The starting design is a helical minibinder of 73 residues that finds no well-defined position on its target, the IPT/TIG domain of Drosophila melanogaster Suppressor of hairless. All structures and effects described here are computed from models of the interface, not measured.

Target sequence: PIVNSLNLNGGGDVAMLELSGDNFTPHLQVWFGDVEAETMYRCTETLLCVVPEISQFRGEWLWVRQPTQVPISLVRNDGIIYATGLTFTYT

Starting design: SSPAERRRLRNSILELSIILLLLEDDDLSIKSLETKKKRIESLKKKFGKDKRFKNIYKKVKSKIDRLIKKKRQ

Here is the predicted structure of the unmutated complex.
Amino acid sequence: PIVNSLNLNGGGDVAMLELSGDNFTPHLQVWFGDVEAETMYRCTETLLCVVPEISQFRGEWLWVRQPTQVPISLVRNDGIIYATGLTFTYT
Amino acid sequence: SSPAERRRLRNSILELSIILLLLEDDDLSIKSLETKKKRIESLKKKFGKDKRFKNIYKKVKSKIDRLIKKKRQ
């Protein structure tokens, strides 16, 4: 799988992140740093996930400098990890 | 060091941390464990001198080796 872009959508009760890309499967989970996000498969080109509350991160992700940035990874249910090369910034 | 290299190091430490969390699941197959072992050895070639990397790498490798041994019994 390849992730091309991230689109933050805050129109509901929780912040949602849309991942646009290719070769997605229903067995992928989105991770923000080392925190797994609730993930919803839409199609081979789209995943949606709930942005985790910043309070869920362990201390080493709460950097001295702001803003807090975490890498985005895809993790398959058999444990294979795909680094996307993209980051999410908490503001 | 360059900003890109610092990010790659940070991402490699993160990857080891994610693997360590995934290893809490006893359902991983020997093939999956061996794939993870090959991956962490590849990362070690690039970042093995970094102290933070070494610390997490040792934990992950020890856990993988223990799990493989347990499944072969």
């Amino acid at each position: 799988p390849i992730v091309n872009s991230l689109n933050l959508n805050g129109g509901g009760d929780v912040a949602m992140l849309e991942l646009s890309g290719d070769n997605f499967t229903p067995h992928l989970q989105v991770w923000f740093g080392d925190v797994e996000a609730e993930t919803m498969y839409r199609c081979t080109e789209t995943l949606l996930c709930v942005v985790p509350e910043i309070s869920q991160f362990r201390g080493e992700w709460l950097w001295v400098r702001q803003p807090t940035q975490v890498p985005i990874s895809l993790v398959r249910n058999d444990g294979i990890i795909y680094a996307t090369g993209l980051t999410f910034t908490y503001t | 060091s360059s900003p890109a290299e610092r990010r790659r190091l940070r991402n490699s430490i993160l990857e080891l941390s994610i693997i360590l969390l995934l290893l809490e699941d006893d359902d991983l197959s020997i093939k999956s464990l061996e794939t993870k072992k090959k991956r962490i050895e590849s990362l070690k070639k690039k970042f093995g001198k970094d102290k933070r990397f070494k610390n997490i790498y040792k934990k992950v490798k020890s856990k993988i080796d223990r799990l493989i041994k347990k499944k072969r019994q």

Each design is compared with its parent, the best design so far. The first makes the replacement E15Y in the binder's first helix, where Glu15 has no assignable partner. Computed binding stays equally poor, and the binder still has no settled position with Tyr15.

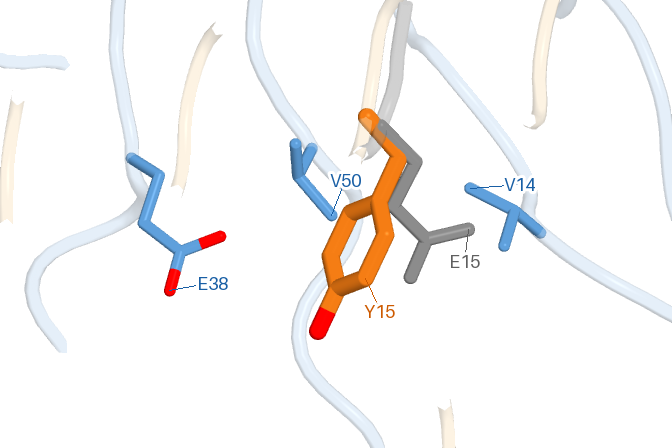
E15Y near target Val14, Glu38 and Val50, with the parent overlaid on the new pose, the old side chain gray, the new one orange and target residues blue. Dashes in these pictures mark polar contacts in a single prediction; the discussion ignores those that don't recur across predictions.

I19A shortens another side chain on helix 1, again with no reliable contacts to start from. The predicted effect is about neutral, and the pose remains uncertain.

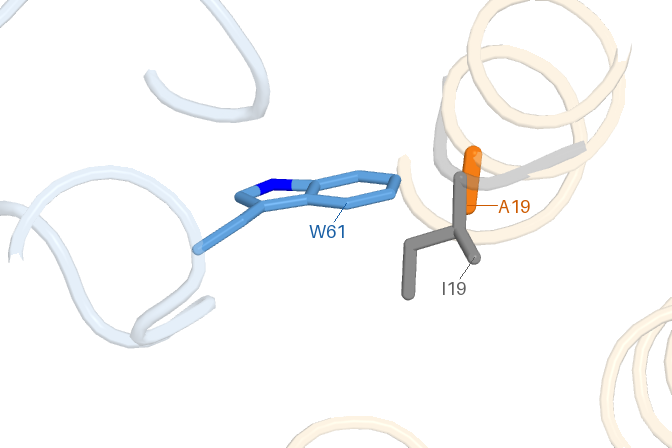
I19A near target Trp61, with the parent overlaid on the new pose.

D25K reverses the charge at the end of helix 1, where Asp25 has no defined partner. This is predicted to improve binding greatly. The binder now adopts a clear pose, with Lys25 forming a salt bridge to target Glu36. An attraction probably takes the place of a repulsion beside this acidic loop. The design becomes the parent.

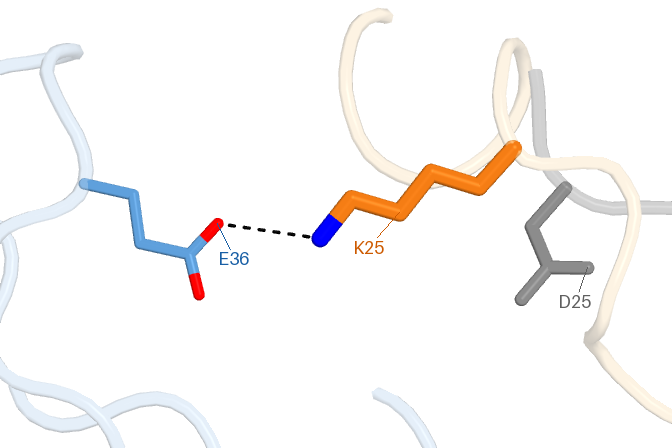
D25K with target Glu36.

S17A removes the hydroxyl from Ser17, a helix 1 residue resting against target Trp61. Computed binding goes down sharply, and the pose becomes uncertain. The hydroxyl may provide a polar interaction, since the packing contact alone hardly explains so large a loss.

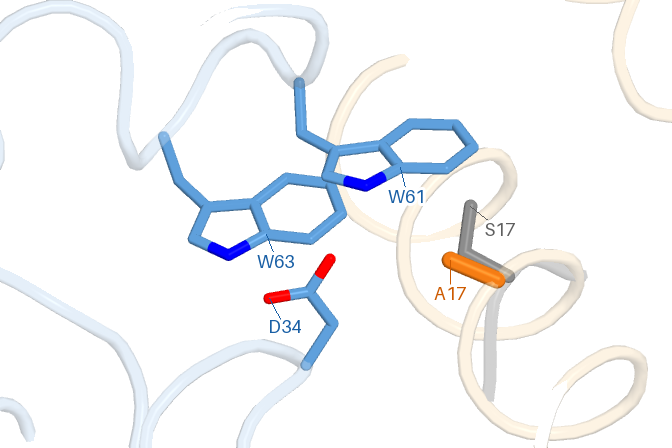
S17A with target Asp34, Trp61 and Trp63.

The next design combines L14D, I19A and L21Y on helix 1. In the parent, Leu14 lies against target Gly33, Asp34, Trp63 and Pro71, Ile19 grazes target Ile81, and Leu21 meets target Trp31 and Asp34. The predicted effect is strongly negative. The binder sits differently, with Asp14 against target Glu38 and Val50 and Ala19 lacking a steady partner. Tyr21 hydrogen-bonds to target Asn9 and touches Met16 and Leu48. Lost nonpolar packing may undo the original pose, but no single replacement can be blamed.

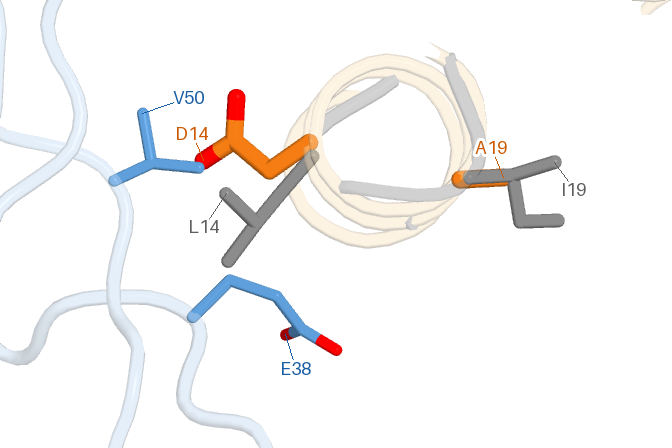
L14D and I19A with target Glu38 and Val50, the parent overlaid on the new pose.

R10Q, I18V and I19A trim three helix 1 side chains. Arg10 leans on target Trp63, Ile18 on target Trp31 and Ile81, and Ile19 just reaches that same Ile81. Together the replacements are predicted to impair binding severely. The pose shifts: Gln10 meets target Gly33 and Pro71, Val18 meets target Trp31, Val75, Gly79 and Ile81, and Ala19 has no lasting contact. Binder Leu14 loses target Gly33 and Pro71, and new packing by binder Arg6 and Arg7 apparently fails to compensate.

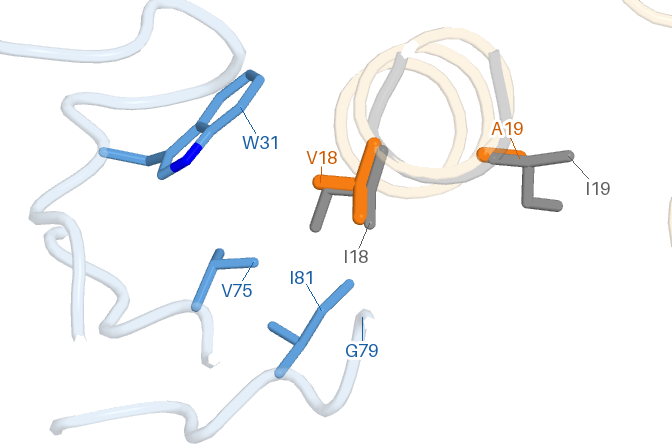
I18V and I19A with target Trp31, Val75, Gly79 and Ile81, the parent overlaid on the new pose.

Another design joins L21K and L22F in helix 1 with L28R in the following loop. Leu21 contacts target Trp31 and Asp34, Leu22 covers target Trp31, Val75, Gly79 and Ile81, and Leu28 brushes target Asp78 and Gly79. Computed binding is essentially unchanged, so the parent stays. In a shifted pose, Lys21 adds a salt bridge and a backbone hydrogen bond to target Asp34, while Arg28 bonds to the backbone of target Asn77 and Asp78. Phe22 also reaches those two residues but leaves target Trp31 and Ile81, which may cancel the polar gains.

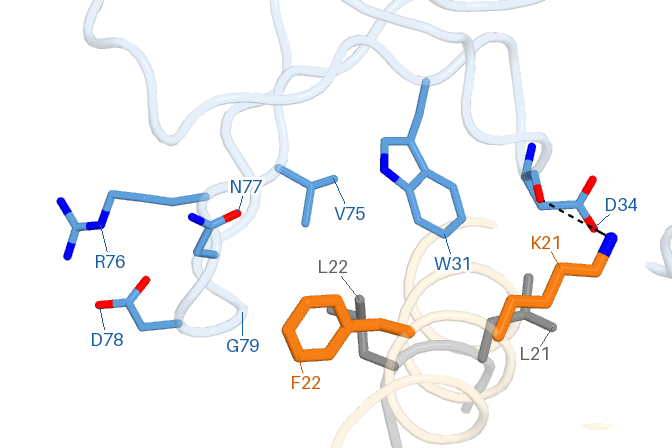
L22F and L21K with target Trp31, Asp34 and the stretch from Val75 to Gly79.

I18Y puts a large aromatic ring where Ile18 nestles against target Trp31 and Ile81. Computed binding falls steeply, and no dependable pose remains. Tyrosine is probably too bulky for this spot.

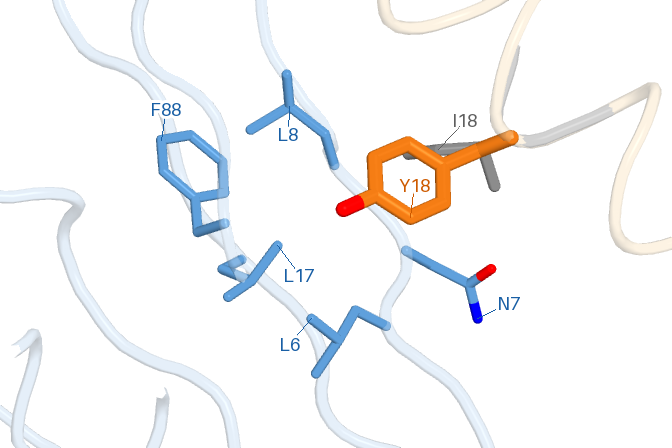
I18Y with target Leu6, Asn7, Leu8, Leu17 and Phe88, the parent overlaid on the new pose.

L14E introduces an acid where Leu14 touches target Gly33, Asp34, Trp63 and Pro71. The predicted effect is large and negative, and the binder loses its defined placement. A carboxylate is likely costly to bury here, especially beside the target's Asp34.

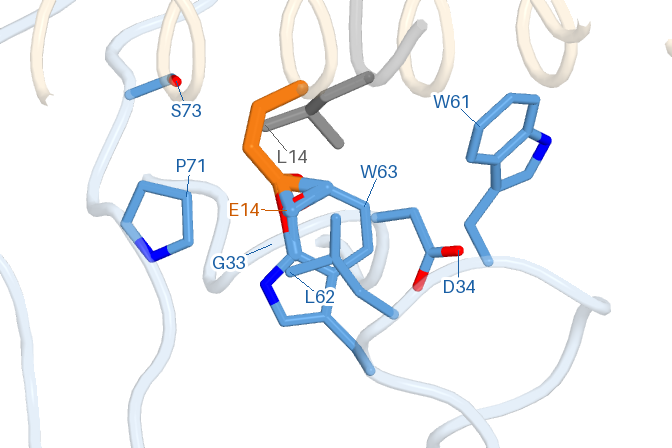
L14E with target residues including Gly33, Asp34, Trp61, Trp63 and Pro71.

D26L changes the loop after helix 1, where Asp26 makes no consistent target contact. Computed binding goes up, and this design becomes the parent. Leu26 only skims target Asn77, Asp78 and Gly79, but on binder helix 3, Asn55 gains a hydrogen bond and Lys59 a salt bridge to target Glu60. The benefit may therefore be indirect, arising from how the whole binder settles.

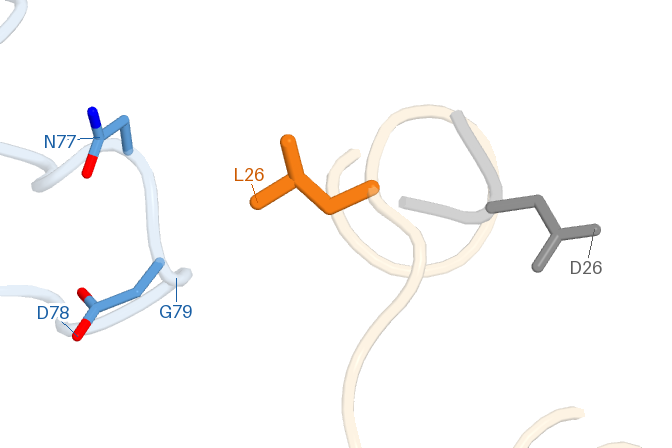
D26L with target Asn77, Asp78 and Gly79.

L26Q exchanges that leucine, lightly touching target Asn77 through Gly79, for a polar amide. It is predicted to impair binding heavily, leaving the pose unresolved. Polarity alone cannot be the reason, because aspartate here is compatible with a clear pose, and the contacts do not explain the size of the drop.

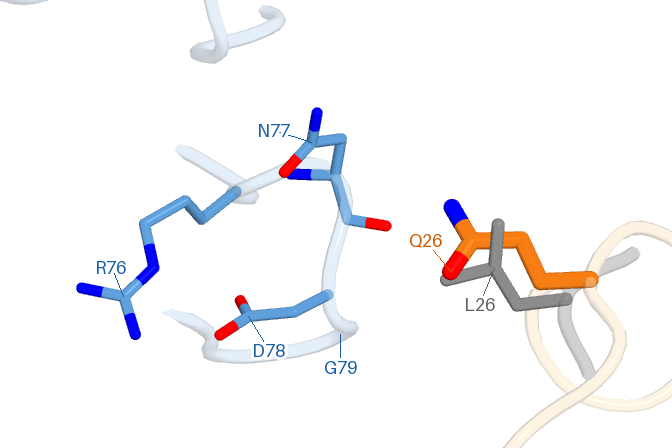
L26Q with target Arg76, Asn77, Asp78 and Gly79.

L14D comes next with N55S and I56L on helix 3. Leu14 now rests on target Gly33, Asp34, Trp61 and Pro71, while Asn55 hydrogen-bonds to target Glu60 and Ile56 brushes it. The predicted effect is strongly negative. Asp14 keeps target Gly33 and Pro71 but sits near the like charge of Asp34. Neither Ser55 nor Leu56 holds a contact, and binder Lys59 loses its salt bridge. Both repulsion and the lost links to target Glu60 may contribute.

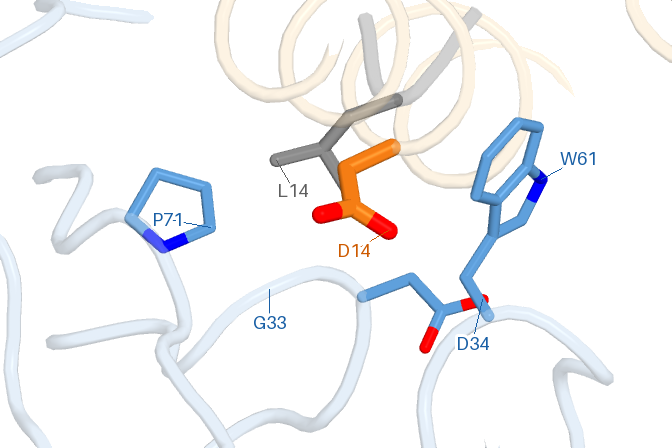
L14D with target Gly33, Asp34, Trp61 and Pro71.

L26Y in the loop is combined with R52L and I56K on helix 3. Leu26 skims target Asn77 through Gly79, Arg52 lies on target Trp63, and Ile56 scarcely reaches target Glu60. Computed binding goes far down. Tyr26 rests on target Asn77 and Lys56 forms a salt bridge to target Glu60, but Leu52 merely grazes target Leu62. Binder Ile13 and Leu22 lose target Trp61 and Trp31 respectively, and binder Arg6 and Arg10 approach target Arg65. Lost tryptophan packing and charge repulsion plausibly outweigh the new salt bridge.

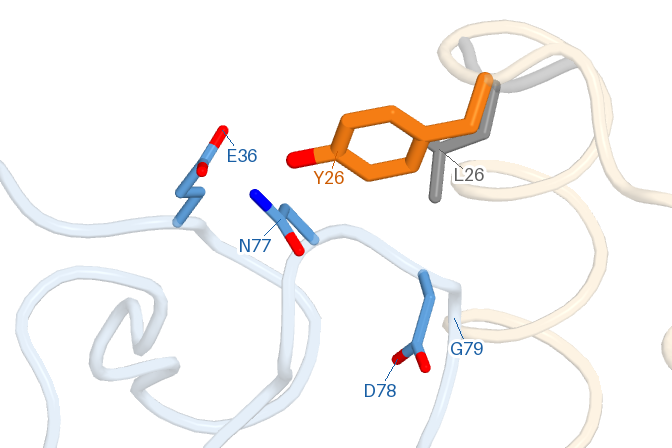
L26Y with target Glu36, Asn77, Asp78 and Gly79.

L14D alone removes the leucine lying against target Gly33, Asp34, Trp61 and Pro71. It is predicted to impair binding greatly. Asp14 touches target Leu62 and Pro71, while binder Arg10 loses target Trp61, Leu22 loses target Trp31, and Lys25 loses its salt bridge. An acid here seems enough to disturb contacts along the whole helix.

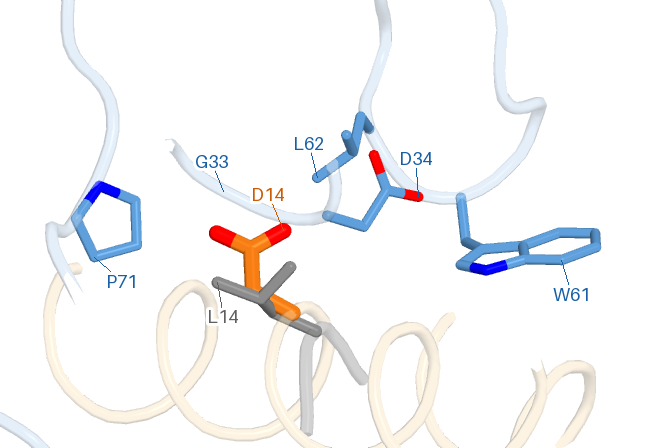
L14D with target Gly33, Asp34, Trp61, Leu62 and Pro71.

E15Y and L21K on helix 1 are joined by K54M on helix 3. Glu15 grazes target Ile81, Leu21 meets target Trp31 and Asp34, and Lys54 has no regular partner. Computed binding goes up slightly, and all three replacements are kept. Tyr15 and binder Ile19 now lie against target Ile81. Lys21 retains target Trp31 and bonds to both the carboxylate and the backbone of Asp34, while Met54 remains without a partner. The helix 1 contacts may explain the small gain, though no replacement is isolated.

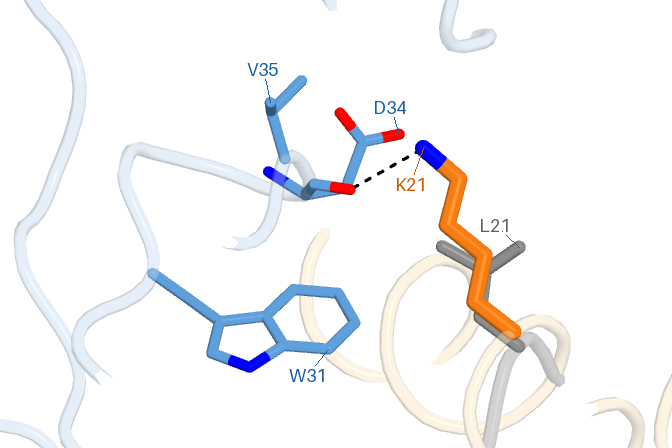
L21K with target Trp31, Asp34 and Val35.

This design is the best overall. It carries E15Y, L21K, D25K, D26L and K54M, has a well-defined interface, and is predicted to bind far better than the start.

Final design: SSPAERRRLRNSILYLSIILKLLEKLDLSIKSLETKKKRIESLKKKFGKDKRFMNIYKKVKSKIDRLIKKKRQ

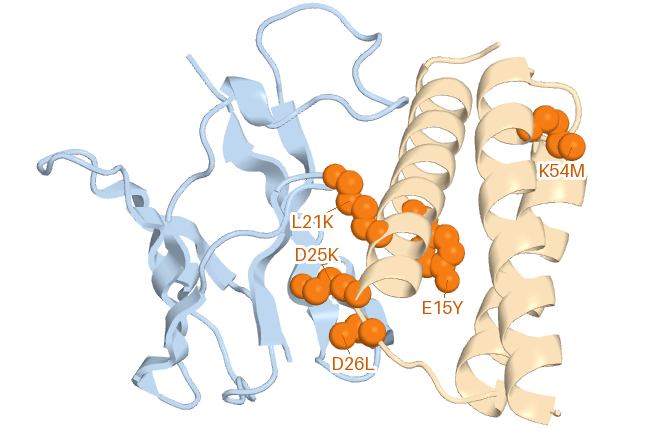
The final complex, with the target pale blue, the binder pale orange and the side chains that differ from the start as orange spheres.

The predictions favor a helix that lays aliphatic side chains across the target's tryptophan-rich surface: Leu14 against target Trp61 and Pro71, and Ile18 and Leu22 against target Trp31 and Ile81. Binder Arg10, Ile13 and Arg52 add packing on the loop bearing target Trp61 and Trp63. Around this core, the target's acids call for basic or hydrogen-bonding partners, most clearly Lys25 for Glu36, along with Ser17 and Lys21 for Asp34, and Asn55 and Lys59 for Glu60. Leucine is preferred at binder position 26. The models argue against an acid at binder position 14 or 25, alanine at 17, tyrosine at 18 and glutamine at 26, and against new contacts gained at the cost of tryptophan packing.